A binder to this site on small ribosomal subunit protein bS6 from Bifidobacterium longum faces a mixed surface, where acidic and basic side chains lie among leucines and loop backbone. Covering the nonpolar patches also takes water away from nearby polar groups, which then need new partners. All structures and outcomes described here are computed, and none has been measured experimentally.

Target sequence: MMSAHKYELMFIADPELDERGLKKLTEQYLELVTKEGGSFDEPDYWGRRKLAYEIAGKTEGNYVVVKYTAEPATSDELDRVLNLNESVIRTKILRKG

Starting antibody Fv: VH: EVQLQESGPSLVKPSQTLSLTCSVTGDSIGINYWSWIRKFPGNKLEYMGYIDKRGDTLYHPSLKSRISITRDTSKNQHYLQLSSVTTEDTATYYCANGRNNYWGEGTLVTVSA VL: DIVLTQSPATLSVTPGDSVSLSCRASQSVDVFLHWYQQKSHESPRLLIKYASKLLSGIPSRFSGSGSGTDFTLSINSVETEDFGMYFCQQSLTLPRTFGGGTKLEIK

Predicted starting complex, target first:
């Protein structure tokens, strides 16, 4: 294994998606991390929150925060496929170490 | 309000490349991706692929070798190219915005000798 | 690919009847099942997201239920404007797939 790094993903999902569906979606994407040799902490579901401004016609969204360890290429791919999902309004990934 | 309109030729010969344009008007701020969907004779619908605002794409696996979706953000347009068409590519082609909440009117493309 | 099987293929009714349209998935799609209406010579119109969430502007006589593999679209007291094709669509597993449709027609 080459150099893995610590990351924090925050993504905002469609407020119409309930908690069960949000967990299913989140777990499905985090399989990419484990499939490629990384690991992740238990996702933190912040619930529905008001957005600072309207995104994709929505004024609220369901927030999820996940800390994970992965190679940079895995983290880049996670960001890419999340942004292609119609239920995902926004993503942000910060490298923590 | 977002409006989408497909344009391009209605008749394409086998083995040629089908090229369509989707023109987007109205307020598209916050829209994440754009899709192409087609409806075959007999009412079968197929998601062909998607392009996001960063230019990343996701294609139906059966089309991956023949499909290209691109965009021109300065013209507010995105494009479908499907190479090596056969009569089985005859369909009504739709473009749709990020969440498939808005669809174009559709354009019938017939592939015939 | 996940196959969505819609039944019946055609449903003939009189305005005022209440109907249910079925969509069955070949494997679980959880709540990631959506319903579209398409009238003759029109584009598809999204009615319901995530099995049961009615979009703004869609008449309240439409409703959806189900999760996993079995889903139902219900129309309470069909109106003449409701005749047309109805498609289910799943978005959990790639490629995204549609059902074959149910044609709702006047008896």
């Amino acid at each position: 294994m080459m150099s893995a790094h610590k990351y924090e993903l925050m993504f905002i999902a469609d407020p119409e998606l309930d908690e069960r569906g949000l967990k299913k979606l989140t777990e499905q994407y985090l399989e990419l991390v484990t499939k490629e040799g990384g690991s992740f902490d238990e996702p933190d579901y912040w619930g529905r929150r008001k957005l600072a401004y309207e995104i994709a016609g929505k004024t609220e969204g369901n927030y999820v925060v996940v800390k994970y360890t992965a190679e940079p290429a895995t983290s880049d791919e996670l960001d890419r496929v999340l942004n292609l999902n119609e239920s995902v309004i926004r993503t942000k990934i910060l490298r923590k170490g | 309000e977002v409006q989408l309109q497909e344009s391009g030729p209605s008749l394409v010969k086998p083995s040629q490349t089908l090229s369509l344009t989707c023109s987007v008007t109205g307020d598209s701020i916050g829209i994440n991706y754009w899709s192409w969907i087609r409806k075959f004779p007999g009412n079968k619908l197929e998601y062909m692929g998607y392009i996001d605002k960063r230019g990343d794409t996701l294609y139906h696996p059966s089309l991956k070798s023949r499909i290209s979706i691109t965009r021109d953000t300065s013209k507010n347009q995105h494009y479908l190219q499907l190479s090596s068409v056969t009569t089985e590519d005859t369909a009504t082609y739709y473009c749709a915005n990020g969440r498939n909440n808005y669809w174009g009117e559709g354009t019938l493309v017939t592939v015939s000798a | 690919d996940i196959v969505l099987t819609q039944s019946p293929a055609t449903l003939s009714v009189t305005p005022g009847d209440s109907v249910s349209l079925s969509c069955r998935a070949s494997q679980s799609v959880d709540v990631f099942l959506h319903w579209y209406q398409q009238k003759s010579h029109e584009s598809p119109r999204l009615l319901i997201k995530y099995a049961s969430k009615l979009l703004s502007g869609i008449p309240s006589r439409f409703s959806g239920s189900g999760s996993g593999t079995d889903f139902t679209l219900s129309i309470n007291s069909v109106e003449t404007e409701d005749f047309g094709m109805y498609f289910c669509q799943q978005s959990l597993t790639l490629p995204r797939t549609f059902g074959g449709g149910t044609k709702l027609e006047i008896k």

Binder residues carry the prefix H: (heavy) or L: (light), and target residues have none. Numbering is sequential along each chain.

## Mutant 1

With H:R54I, H:G98D and L:Y50N, predicted affinity decreases sharply from the starting design. Originally, H:Arg54 in CDR-H2 forms a salt bridge with Asp79, and H:Gly98 in CDR-H3 grazes Glu86. L:Tyr50 in CDR-L2 hydrogen-bonds to Asp14 and Ser87 while resting against Glu16 and Leu17. The mutant cannot be placed reliably, but losing a charge pair and a ring while adding an acid near Glu86 could all contribute.

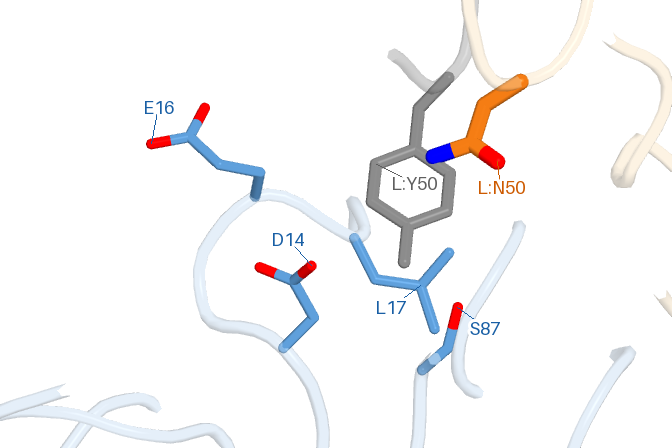
L:Y50N beside Asp14, Glu16, Leu17 and Ser87, with the old side chain gray, the new one orange and target residues blue. Each close-up shows one of several predicted models, with close polar atoms joined by dashes; the discussion ignores those that don't recur across predictions.

## Mutant 2

The combination H:Y33Q, H:R54H and L:L92E underperforms in silico. In CDR-H1, H:Tyr33 contacts Leu84 and hydrogen-bonds to Glu86, whereas glutamine bonds to the Asn83 and Val88 backbone. H:His54 still touches Asn83 but loses the Asp79 bridge, as suits a shorter, mostly neutral side chain. In CDR-L3, L:Leu92 lies against Lys24 and Gln28, while glutamate only skims Gln28. A new L:Asp30–Lys24 bridge apparently cannot compensate.

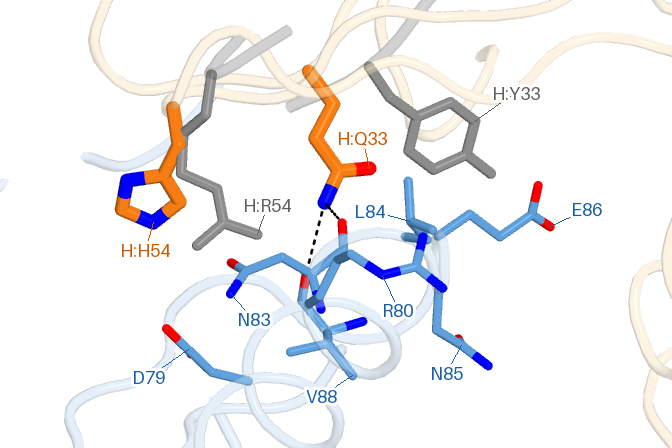
H:Y33Q and H:R54H near Asp79, Asn83, Leu84, Glu86 and Val88.

## Mutant 3

Together, H:N100A, L:F32M and L:Y50Q are expected to hurt severely. H:Asn100 in CDR-H3 is marginal to the interface, but L:Phe32 in CDR-L1 covers Leu17, Gly21, Lys24 and Leu25. No trustworthy complex emerges. Flexible side chains may substitute poorly for the flat rings of L:Phe32 and L:Tyr50.

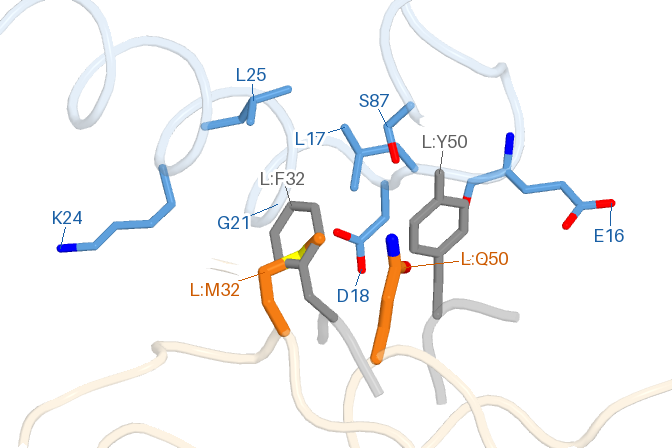
L:Y50Q and L:F32M near Glu16, Leu17, Gly21, Lys24, Leu25 and Ser87.

## Mutant 4

The L:L92N, L:R96H mutant is expected to be a weaker binder. In CDR-L3, histidine still touches Glu86 but gives up the salt bridge made by L:Arg96. L:Asn92 retains only a faint contact with Gln28, and both it and L:Phe32 are out of contact with Lys24. Either lost charge pairing or thinner helix coverage could be responsible.

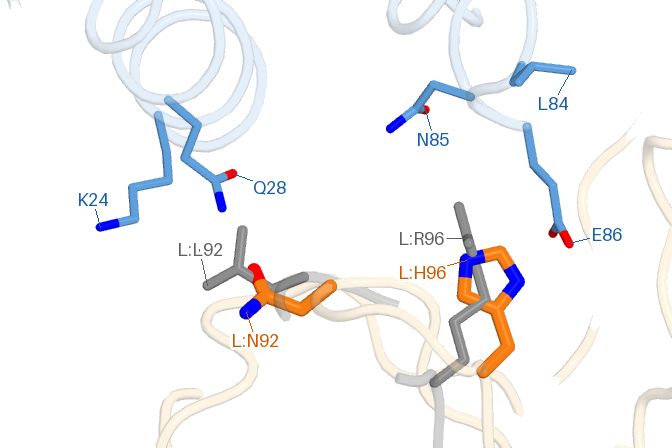
L:R96H and L:L92N with Lys24, Gln28 and Glu86.

## Mutant 5

Predicted affinity decreases steeply with L:F32Y, L:Y50H and L:S91N. L:Ser91 in CDR-L3 only brushes Glu86 beforehand, and the mutant's binding mode is unresolved. Although both rings remain aromatic, an added hydroxyl may suit the leucine patch poorly, and histidine may not reach Asp14 and Ser87.

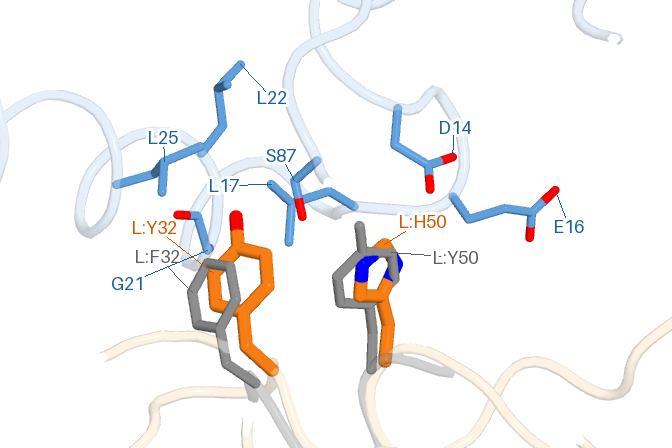
L:F32Y and L:Y50H, laid onto the earlier design's pose, near Asp14, Leu17, Gly21, Leu25 and Ser87.

## Mutant 6

A mutant carrying H:G30Y, H:R54Y and H:N100K greatly underperforms in silico. H:Gly30 in CDR-H1 makes a main-chain hydrogen bond with Ala56, which a bulky ring might disturb. Tyrosine cannot replace the charge of H:Arg54 opposite Asp79, and any benefit of lysine near Glu86 is unknown. Without a dependable model of the complex, these explanations remain tentative.

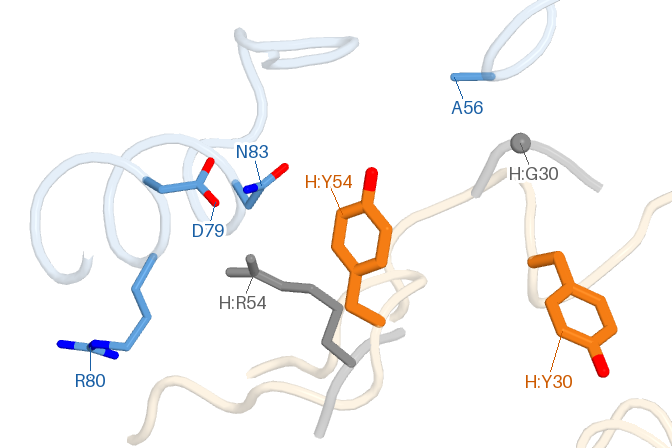
H:R54Y and H:G30Y with Ala56, Asp79, Arg80 and Asn83.

## Mutant 7

H:N32D with L:L92F outperforms the starting design in silico. H:Asp32 in CDR-H1 loses asparagine's hydrogen bond to the Ile89 backbone. L:Phe92 keeps leucine's Lys24 contact and backbone bond to Gln28, and its ring plausibly suits the lysine's hydrocarbon stem. Meanwhile H:Arg99 in CDR-H3 exchanges its Asp14 bridge for a bond to the Val88 backbone. These contacts do not clearly explain the gain. Both mutations carry forward into the best design so far.

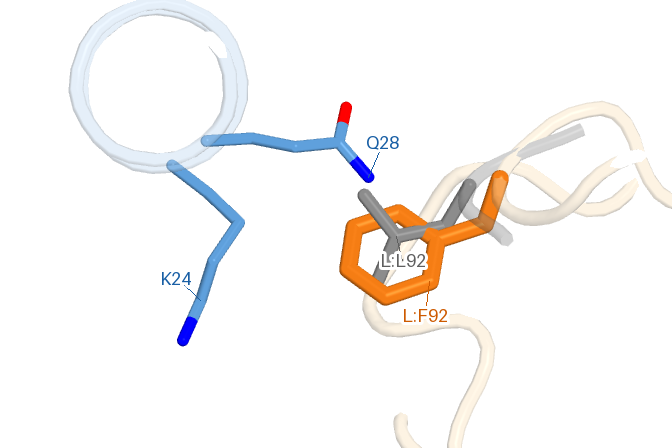
L:L92F beside Lys24 and Gln28.

## Mutant 8

Relative to that design, H:Y33F, H:R54E and L:F92E are expected to give a much weaker binder. H:Phe33 extends tyrosine's Glu86 contact to Leu84 and Asn85. However, H:Glu54 loses the Asp79 bridge and finds no lasting partner, while L:Glu92 keeps the Gln28 backbone bond but leaves Lys24. Reversing the charge opposite Asp79 is a likely cost.

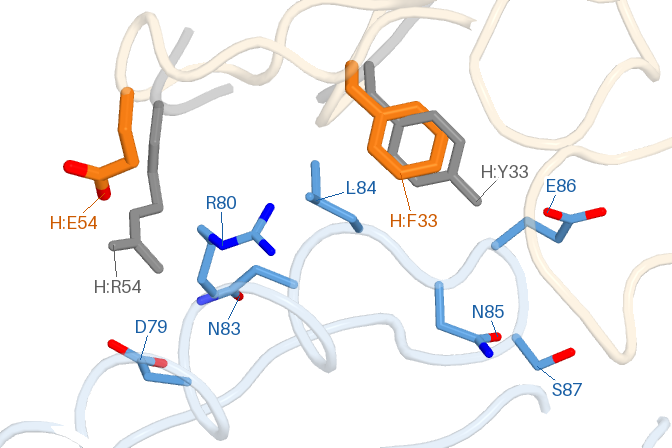
H:Y33F and H:R54E near Asp79, Leu84, Asn85 and Glu86.

## Mutant 9

H:R54S, L:K53M and L:F92T are jointly expected to hurt badly. The mutant's position on the target is uncertain. Serine cannot form a salt bridge with Asp79, methionine removes the positive charge of L:Lys53 (CDR-L2) beside Glu16, and threonine offers Lys24 less surface. Any of these could matter.

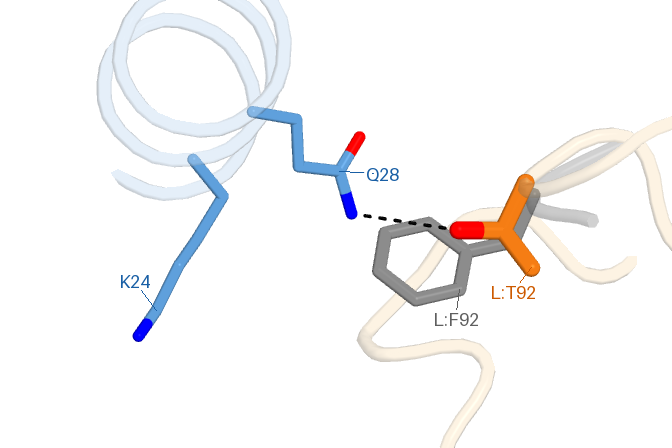
L:F92T with Lys24 and Gln28.

## Mutant 10

Predicted affinity increases with H:G30A, H:D52N and H:G98L. In CDR-H2, H:Asn52 keeps aspartate's Leu84 contact and adds a hydrogen bond to the Asn83 backbone. An amide can donate such a bond whereas a carboxylate cannot, which may explain the gain, though this mutation is not tested alone. H:Ala30 loses the Ala56 bond and only grazes Ala56 and Gly57, and H:Leu98 makes no persistent target contact. This becomes the best design so far.

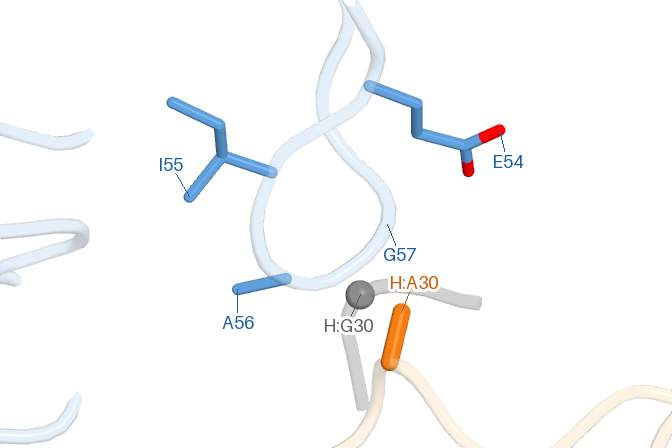
H:G30A near Ala56 and Gly57.

## Mutant 11

The set H:R99K, L:Y50L and L:Q89R underperforms in silico. H:Arg99 touches Ala56 and bonds to the backbone of Glu86 and Val88; lysine, lacking the broad guanidinium group, loses the Ala56 contact and the Glu86 bond. L:Leu50 retains only Leu17 and has no hydroxyl for Asp14 or Ser87. L:Arg89 in CDR-L3 turns a faint Glu86 contact into a salt bridge, and L:Lys49 gains one with Glu16. The lost hydrogen bonds, including that of H:Asn52, seem to outweigh these additions.

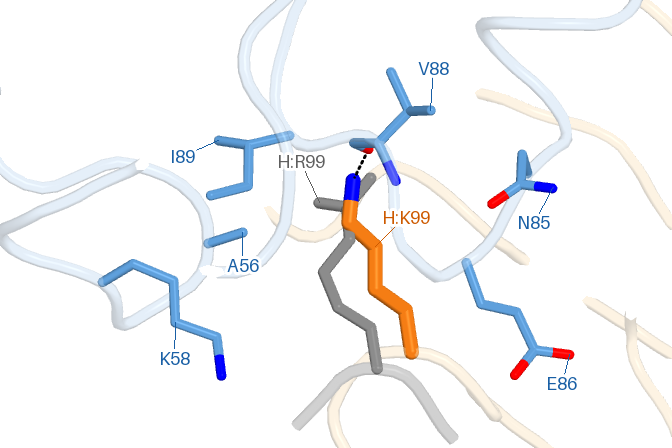
H:R99K near Ala56, Lys58, Glu86 and Val88.

## Mutant 12

With the CDR-H2 mutations H:K53Y and H:D56E, predicted affinity decreases. H:Tyr53 contacts and hydrogen-bonds to Asn83, where lysine had no stable partner. H:Asp56 had rested against Leu84, but the longer glutamate only skims Arg80, Asn83 and Leu84. That looser fit may cancel the tyrosine's new contacts.

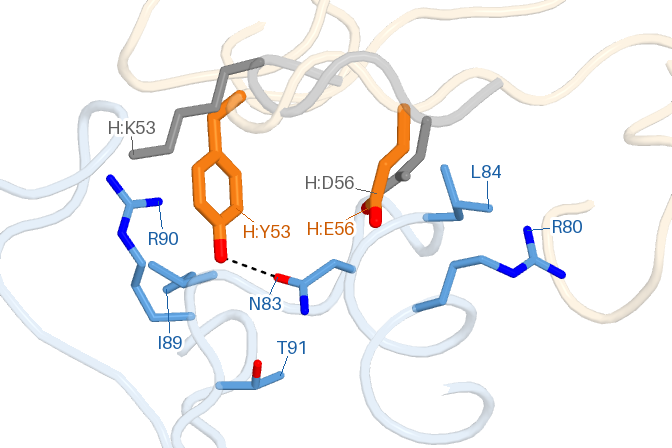
H:K53Y and H:D56E near Arg80, Asn83 and Leu84.

## Mutant 13

H:Y33G, H:K53Y and L:T93Q are expected to help. Glycine gives up the contacts H:Tyr33 has by now with Asn83 and Leu84, while H:Tyr53 bonds to Asn83 and also reaches Arg90. The H:Ile31 backbone gains a bond to Arg90, and framework H:Tyr47 gains one to Glu86. L:93 in CDR-L3 has no lasting target contact with either side chain. Since H:K53Y also appears in mutant 12, its value may depend on context, perhaps on space freed at H:33. All three mutations join the best design so far.

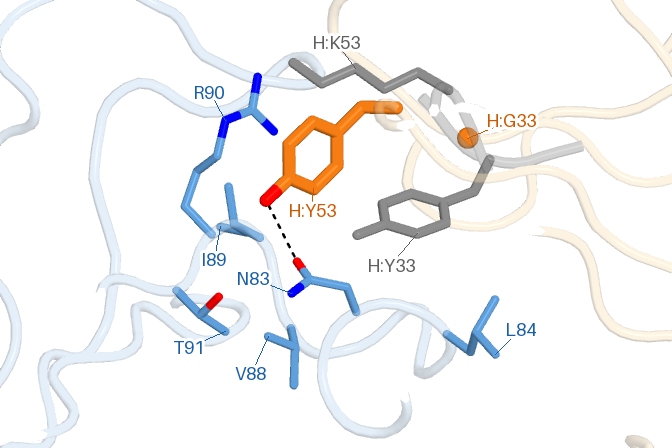
H:K53Y and H:Y33G near Asn83, Leu84 and Arg90.

## Mutant 14

Introducing H:D32M, L:F32H and L:Y50N causes a large decrease in predicted affinity. H:Asp32 had come to lie against Ala56, and no credible arrangement is found for the mutant. Smaller, polar replacements for L:Phe32 and L:Tyr50 probably cover Leu17 and its surroundings poorly.

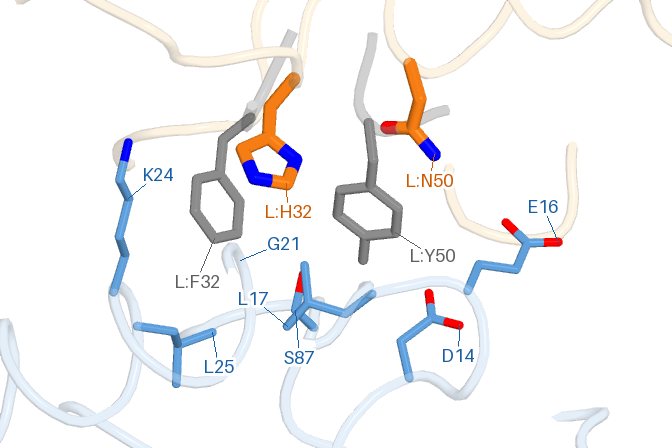
L:Y50N and L:F32H near Asp14, Leu17, Lys24, Leu25 and Ser87.

## Mutant 15

L:D30T with L:L94I leaves predicted affinity essentially unchanged. In CDR-L1, threonine keeps aspartate's Lys24 contact but loses its Arg20 salt bridge. In CDR-L3, isoleucine loses leucine's slight contact with Leu84, and L:Phe32 and L:Phe92 also part from Lys24. These interactions may contribute little, and neither mutation is kept.

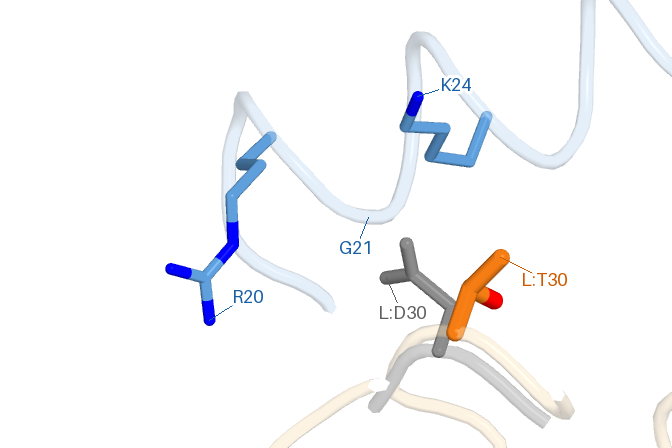
L:D30T beside Arg20, Gly21 and Lys24.

## The final design

Mutant 13 is the overall best. It carries H:G30A, H:N32D, H:Y33G, H:D52N, H:K53Y, H:G98L, L:L92F and L:T93Q, has a confidently modelled interface, and far outperforms the starting design in silico.

Final sequence: VH: EVQLQESGPSLVKPSQTLSLTCSVTGDSIAIDGWSWIRKFPGNKLEYMGYINYRGDTLYHPSLKSRISITRDTSKNQHYLQLSSVTTEDTATYYCANLRNNYWGEGTLVTVSA VL: DIVLTQSPATLSVTPGDSVSLSCRASQSVDVFLHWYQQKSHESPRLLIKYASKLLSGIPSRFSGSGSGTDFTLSINSVETEDFGMYFCQQSFQLPRTFGGGTKLEIK

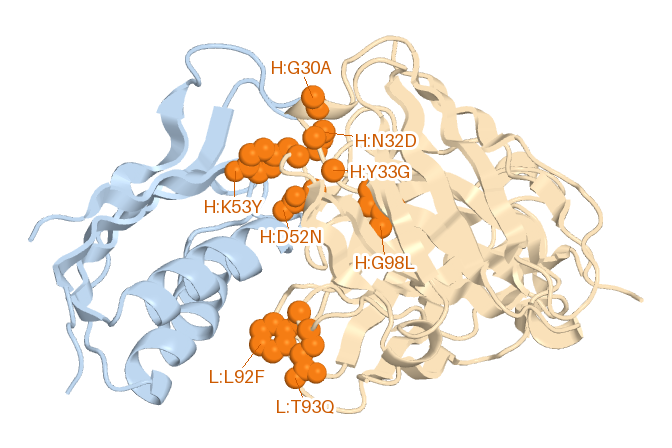
The final complex, with the target pale blue, the binder pale orange and side chains that differ from the start as orange spheres.

## What the predictions favor

Because mutations are always combined, individual roles are inferred. The clearest preferences are L:Tyr50, whose ring meets Leu17 and whose hydroxyl suits Asp14 and Ser87, and H:Arg54, which pairs with Asp79. Every mutant replacing either underperforms in silico. The predictions also favor nonpolar rings at L:32 and L:92 against the helix bearing Lys24, and arginines at L:96 for the Glu86 carboxylate and H:99 for the Glu86 and Val88 backbone. Around Asn83, they favor an amide at H:52 and tyrosine at H:53, accompanied by glycine at H:33 and aspartate at H:56.

The changes to avoid are neutral or acidic residues opposite Asp79, polar replacements for the light-chain rings, and extra salt bridges gained at the expense of established hydrogen bonds.